User: The target is a MarR family winged helix-turn-helix transcriptional regulator from Flavobacteriaceae.

Target sequence: MDFVTPTKTVLYTIEKTIKEYRKFAQINISKKVSNITIDQALVLLLINENPDSNQKELAHLIFKDYASMTRIIELLVKRGYLERTTNVTDRRRHNLILTKKGKHTIEVITPIIESNRKEALAGLLEKQIAELHNTLHMIINNCTKPAQ

Starting minibinder: SSEELEKELEKAVKDENVTMDEGVALAKEYLESEPELKKYLKDFEEQAKIAKEIAKLPKKSEKAEELSDQLFDLAEELEDFPVVGNLFFKLGNQ

Folding the sequences together gives this model.
């Protein structure tokens, strides 16, 4: 079995795919919402969709450590997209709500994200996309499987 | 004043008619407007340099794509003021 150079592996192609998609998505989002990064936009969406999650859980969903997530949230609060809820004593949820600006921003970026996904997946059949999703999950499971 | 300059930057990101020189001048003025922003001037100069190099290259050339990756990585590190990074990413990739 011959060694394949790292840049010719499917794993390299997967990494390149995500890097290219992130650049593509950032350009398209910035055309409408110019003072936000793709990660900041994703955090807004996650907070909106996960009212019961804590900050550590949200950080995990976007592959960030807790400190990085905290900084993004602080920037979003400072910029007026989020506000912290008051009078929270017993349960530590993320304790954040979207402001009027935050809700409007989600309304603007949602169709952009949908268009980005459609354009990036253009030319693929639904069956191909489903098979890709399953294949990627198999790879993830192989990498995270505990020792038997 | 820094708030007004930031709003001008937000408009510049969306404005297809802003030139590289205009974008550089506006971003520099913004970063110089507050002591806490001045610490980012070195990163700004690097972003501007890369964006200018990309603008001189044929689109989709291997070198332009390599520099675009570098510019995007640098812009992601400057999350405190995304508008500057987004401006240069736009100007370099026009």
């Amino acid at each position: 079995m011959d060694f394949v150079t790292p840049t010719k592996t499917v794993l390299y192609t997967i990494e390149k795919t995500i890097k290219e998609y992130r650049k593509f998505a950032q350009i398209n989002i910035s055309k409408k919402v110019s003072n936000i990064t793709i990660d900041q936009a994703l955090v807004l969406l996650l907070i909106n969709e996960n009212p019961d999650s804590n900050q550590k859980e949200l950080a995990h969903l976007i592959f960030k450590d807790y400190a990085s997530m905290t900084r993004i949230i602080e920037l979003l609060v400072k910029r007026g997209y989020l506000e912290r809820t008051t009078n929270v004593t017993d349960r530590r949820r993320h304790n954040l709500i979207l402001t009027k600006k935050g809700k409007h921003t989600i309304e603007v970026i949602t169709p952009i994200i949908e268009s980005n996904r459609k354009e990036a997946l253009a030319g693929l059949l639904e069956k191909q996309i489903a098979e890709l999703h399953n294949t990627l999950h198999m790879i993830i499971n192989n990498c995270t499987k505990p020792a038997q | 004043s820094s708030e007004e300059l930031e709003k001008e930057l937000e408009k510049a990101v969306k404005d297809e008619n802003v030139t590289m020189d205009e974008g550089v001048a506006l971003a520099k003025e913004y970063l110089e407007s507050e002591p806490e922003l001045k610490k980012y001037l070195k990163d700004f100069e690097e972003q501007a340099k890369i964006a200018k190099e990309i603008a001189k290259l044929p689109k989709k050339s291997e070198k332009a794509e390599e520099l675009s990756d570098q510019l995007f990585d640098l812009a992601e590190e400057l999350e405190d003021f995304p508008v500057v990074g987004n401006l240069f990413f736009k100007l370099g990739n026009q």

Expert: All structures here are computed, and every verdict on binding reflects a prediction, not a measurement.

User: What does I54L do to the binder?

Expert: It ranks higher and becomes the best design so far. Neither isoleucine nor leucine at this helix 3 position keeps contact with the target, so the effect is presumably indirect. Elsewhere, binder Glu65 replaces Asp69 as the salt-bridge partner of target Lys16.

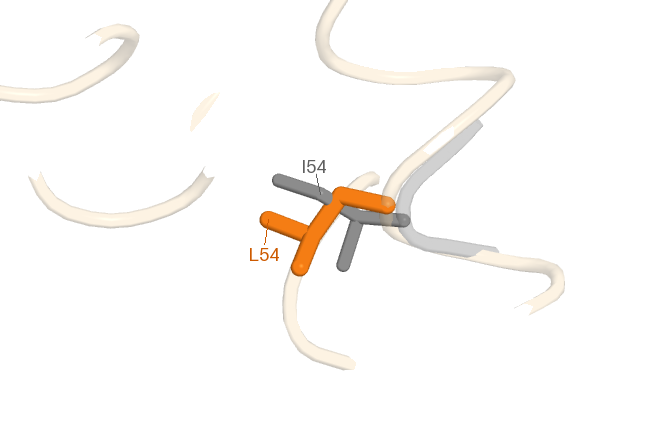
I54L, with no target residue near enough to draw; close-ups show old side chains in gray, new ones in orange and target residues in blue. Only one of the repeated predictions is pictured each time, with dashes for its possible hydrogen bonds; the text counts only contacts that most of the models share.

User: What about adding E10D/E76P?

Expert: The modelled interface deteriorates sharply. In helix 1, the shorter Asp10 still reaches target Ser34 but loses Glu10's hydrogen bond to target Asn35. Pro76 gives up the salt bridge to target Arg22 and may distort helix 4. Either swap could be responsible.

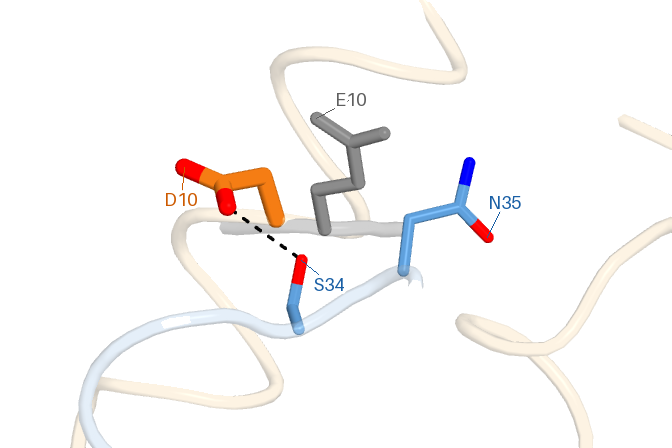
E10D beside target Ser34 and Asn35.

User: And P82A?

Expert: This candidate ranks lower. In helix 5, Pro82 rests against target Asn35, Ile36 and Thr37, whereas alanine reaches only Ile36. The ring probably covers this target loop better than a methyl group can.

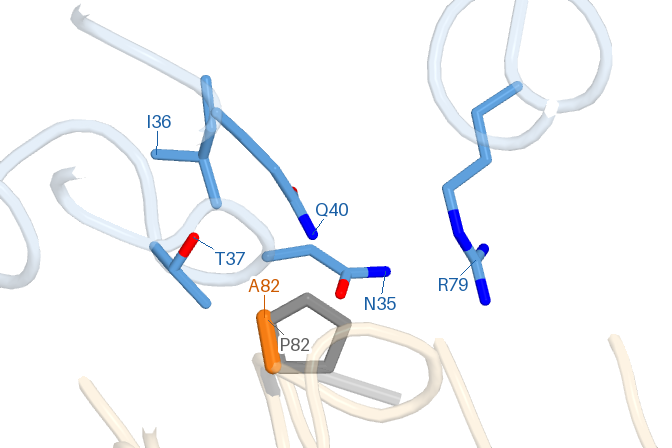
P82A with target Asn35, Ile36 and Thr37.

User: How does E6K fare?

Expert: It is predicted to destabilize the complex. Glu6, in helix 1, hydrogen-bonds to target Asn35 and pairs with target Arg79. Lysine only grazes Asn35, and its positive charge likely suits the arginine poorly.

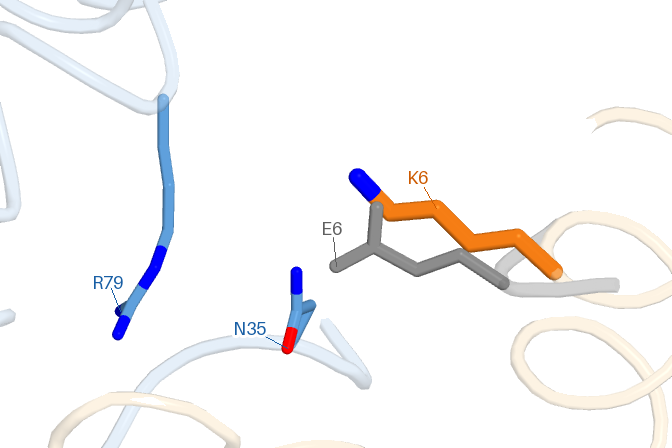
E6K near target Asn35 and Arg79.

User: What happens with L37G/F88L?

Expert: The modelled interface improves, and both swaps join I54L in the best design so far. Neither position, in helices 3 and 5 respectively, holds a target contact before or after. Binder Asp80 regains contact with target Leu75 while binder Glu76 loses its salt bridge, which leaves the gain without a clear explanation.

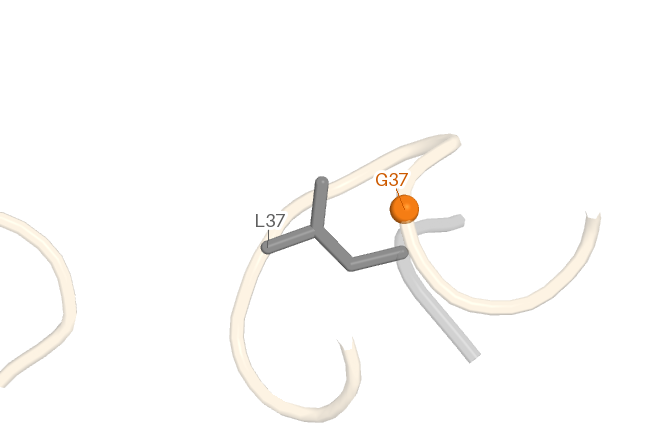
L37G, with no target residue close enough to show.

User: Suppose F81P/N93S goes on top.

Expert: That ranks better, making this the best design so far. In the binder's loop, Phe81 brushes target Arg79, and proline brushes Asn35 too. Position 93, in helix 5, has no lasting contact either way. Binder Ser68 gains a hydrogen bond to target Lys23, and binder Glu76 recovers its bridge to target Arg22. Proline may stiffen the loop usefully, but the two swaps' effects cannot be separated.

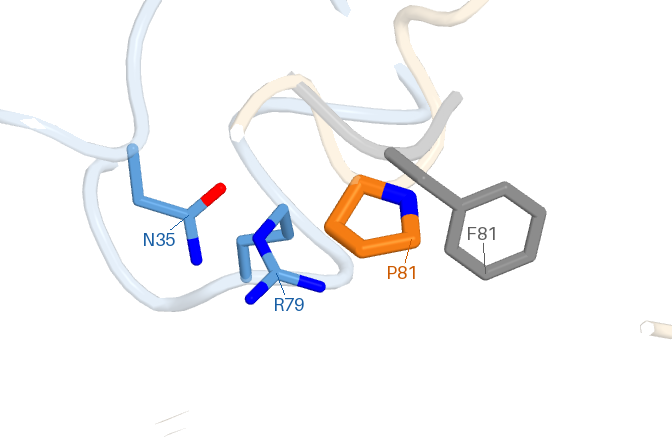
F81P alongside target Asn35 and Arg79.

User: What does E10L do?

Expert: It ranks far lower. Leucine keeps the backbone hydrogen bond to target Ser34 and lies against target Asn35, but its side chain cannot hydrogen-bond as glutamate's does. Binder Glu6 also loses its bridge to target Arg79. Nonpolar contact seems a poor substitute at this polar loop.

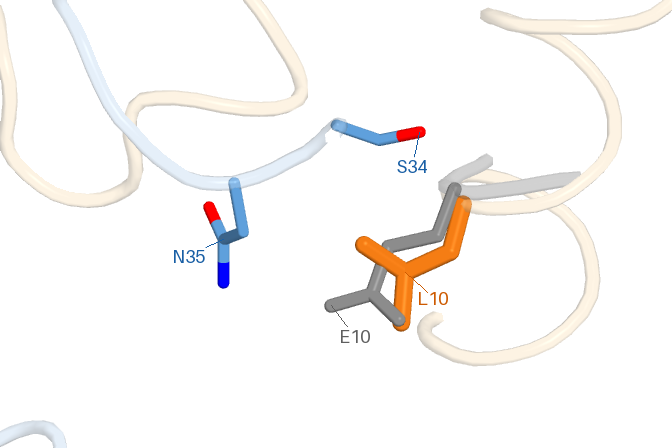
E10L next to target Ser34 and Asn35.

User: How about P81F/P82A?

Expert: The candidate ranks worse. Phe81 loses proline's faint contact with target Asn35, and Ala82 again keeps target Ile36 while letting go of Asn35 and Thr37. Since P82A alone also ranks lower, it plausibly contributes here.

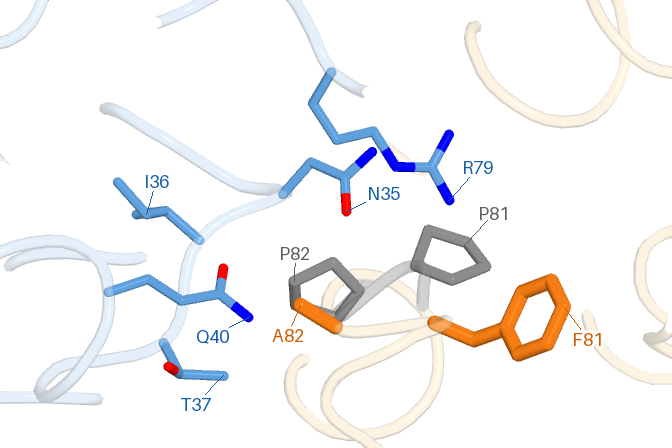
P81F/P82A with target Asn35, Ile36, Thr37 and Arg79.

User: And E76D/V83S?

Expert: Together they are predicted to destabilize the complex. Asp76 keeps the charge but loses target Arg22, probably for lack of reach. In helix 5, Ser83 trades valine's packing against target Asn35 for extra hydrogen bonds to that residue and the backbone of target Ser34. Those bonds may not repay the cost of shedding water, though neither swap is tested alone.

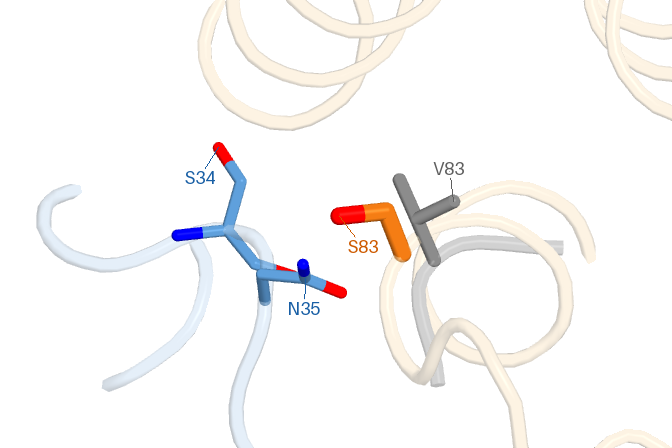
V83S beside target Ser34 and Asn35.

User: What comes of V13H/P81Q?

Expert: It ranks much worse. In helix 1, His13 retains valine's contacts with target Ser30 and Ser34 and adds a hydrogen bond to the Ser30 backbone, while Gln81 only skims target Arg79. Binder Glu10, however, loses its hold on target Ser34 and Asn35. The bulkier histidine might displace it, or the loop might loosen without proline.

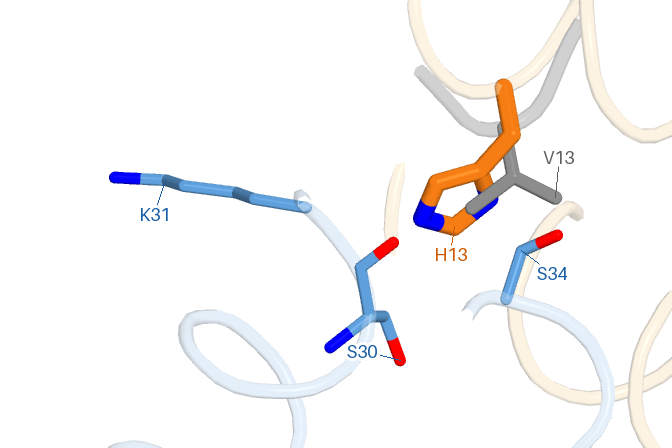
V13H with target Ser30, Lys31 and Ser34.

User: Where does E76N/D80E land?

Expert: It ranks lower than the best design so far. Asn76 exchanges the bridge to target Arg22 for a hydrogen bond to the backbone of target Asp39. In the binder's loop, Asp80 touches target Leu75 and pairs with target Lys78, but the longer Glu80 holds neither, suggesting that charge alone is insufficient there.

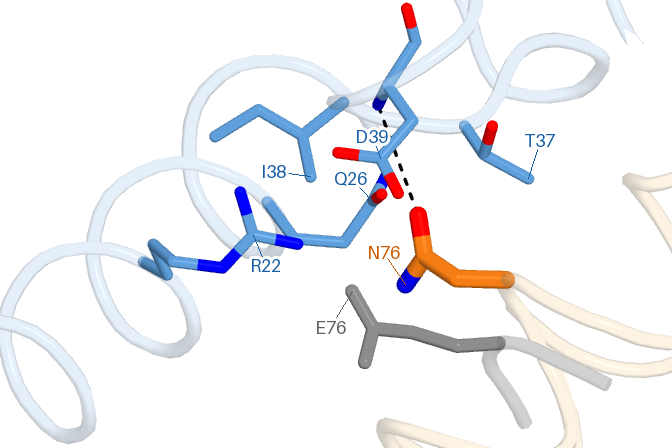
E76N near target Arg22, Gln26 and Asp39.

User: What about S68Y/D80S?

Expert: The modelled interface deteriorates greatly. In helix 4, Tyr68 replaces serine's hydrogen bond to target Lys23 with packing against Lys23 and Ile27. Ser80, small and uncharged, loses target Leu75 and Lys78. Each swap removes a polar link, so both may contribute.

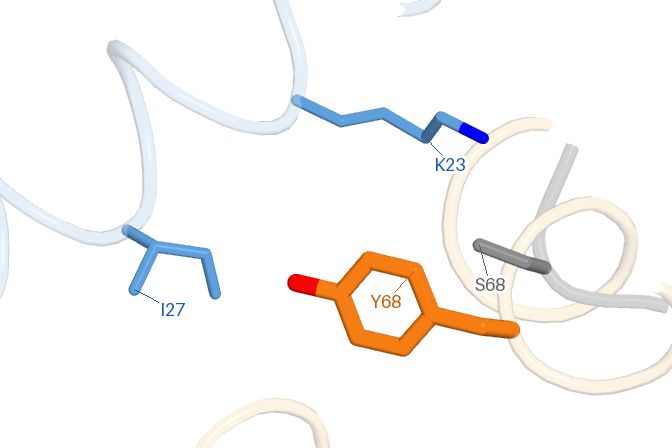
S68Y beside target Lys23 and Ile27.

User: How does P81N/S93N compare?

Expert: This pair ranks worse, although direct contacts hardly change. Like proline, Asn81 grazes target Asn35 and Arg79, and Asn93 makes no lasting contact. Binder Glu76 and Asp80 lose their salt bridges, which would fit a more flexible loop, but position 93 could also matter.

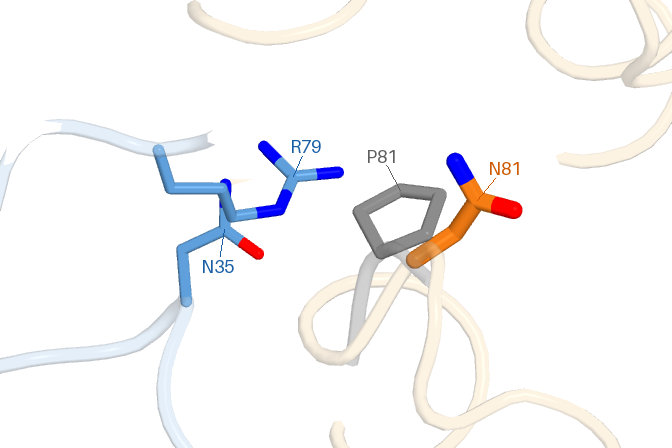
P81N with target Asn35 and Arg79.

User: And S68D/F72E?

Expert: These swaps are predicted to destabilize the complex severely. In helix 4, Phe72 spreads across target Arg22, Lys23 and Gln26, while glutamate touches only Lys23. Asp68 turns serine's hydrogen bond with that lysine into a salt bridge. A likely reading is that added charge cannot replace an aromatic ring lying along those long side chains.

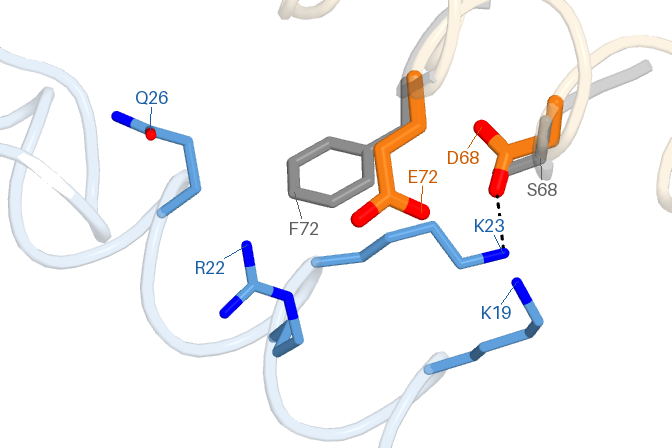
S68D/F72E among target Lys19, Arg22, Lys23 and Gln26.

User: What happens with E6S/S68Y?

Expert: The candidate ranks far lower. Ser6 loses glutamate's bonds to target Asn35 and Arg79, and Tyr68 again leans on target Lys23 without a hydrogen bond. Both Tyr68 candidates also lose binder Glu65's bridge to target Lys16, which casts suspicion on tyrosine without isolating it.

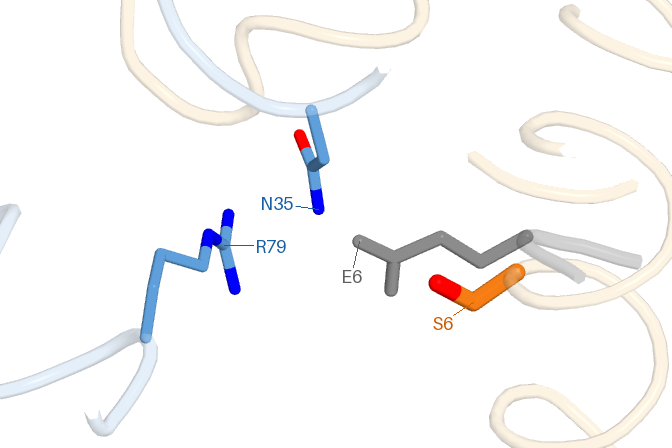
E6S near target Asn35 and Arg79.

User: What does E6D do?

Expert: It ranks lower. Aspartate keeps both the hydrogen bond to target Asn35 and the bridge to target Arg79, so the contacts do not explain the drop. The shorter side chain may make them with poorer geometry.

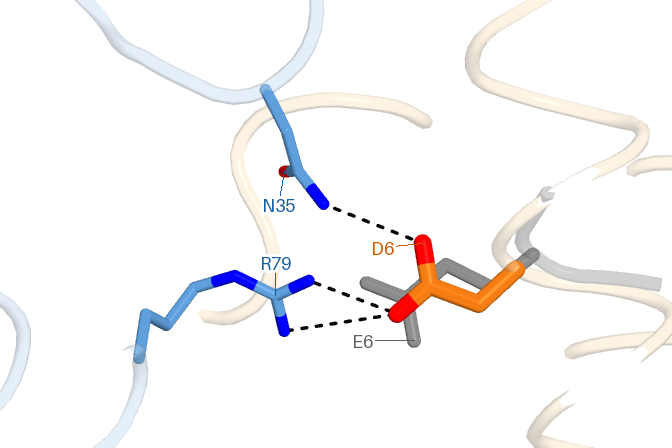
E6D alongside target Asn35 and Arg79.

User: Which design is best overall?

Expert: The one carrying L37G/I54L/F81P/F88L/N93S. It ranks far higher than the start, with a confidently predicted interface, although none of its new residues does more than graze the target.

Final sequence: SSEELEKELEKAVKDENVTMDEGVALAKEYLESEPEGKKYLKDFEEQAKIAKELAKLPKKSEKAEELSDQLFDLAEELEDPPVVGNLLFKLGSQ

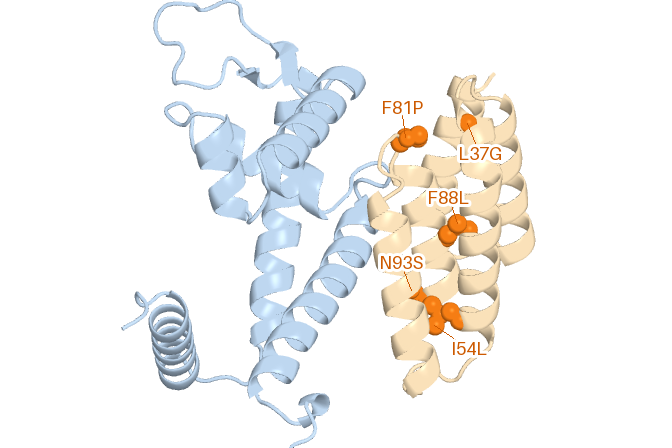
The whole final complex, with the target pale blue, the binder pale orange and side chains that differ from the start as orange spheres.

User: What does this target want from a binder?

Expert: Around the target's Ser34 to Thr37 loop, the predictions favor long acidic side chains at binder positions 6 and 10, with compact packing from Val13, Pro82 and Val83. Binder Asn86 adds hydrogen bonds to that loop's backbone. Against the target helix bearing Arg22 and Lys23, the best model uses aromatic Phe72 and Phe89, with a small polar residue at 68. Binder acids Glu65, Asp69, Glu76, Glu79 and Asp80 meet the target's lysines and arginines, and Pro81 may steady the binder's loop.

The predictions disfavor shortening Glu6 or reversing its charge, putting leucine at 10, and trimming Pro82 to alanine. Paired swaps argue more tentatively against bulk at 13 or 68 and against replacing Phe72, Glu76, Asp80 or Pro81.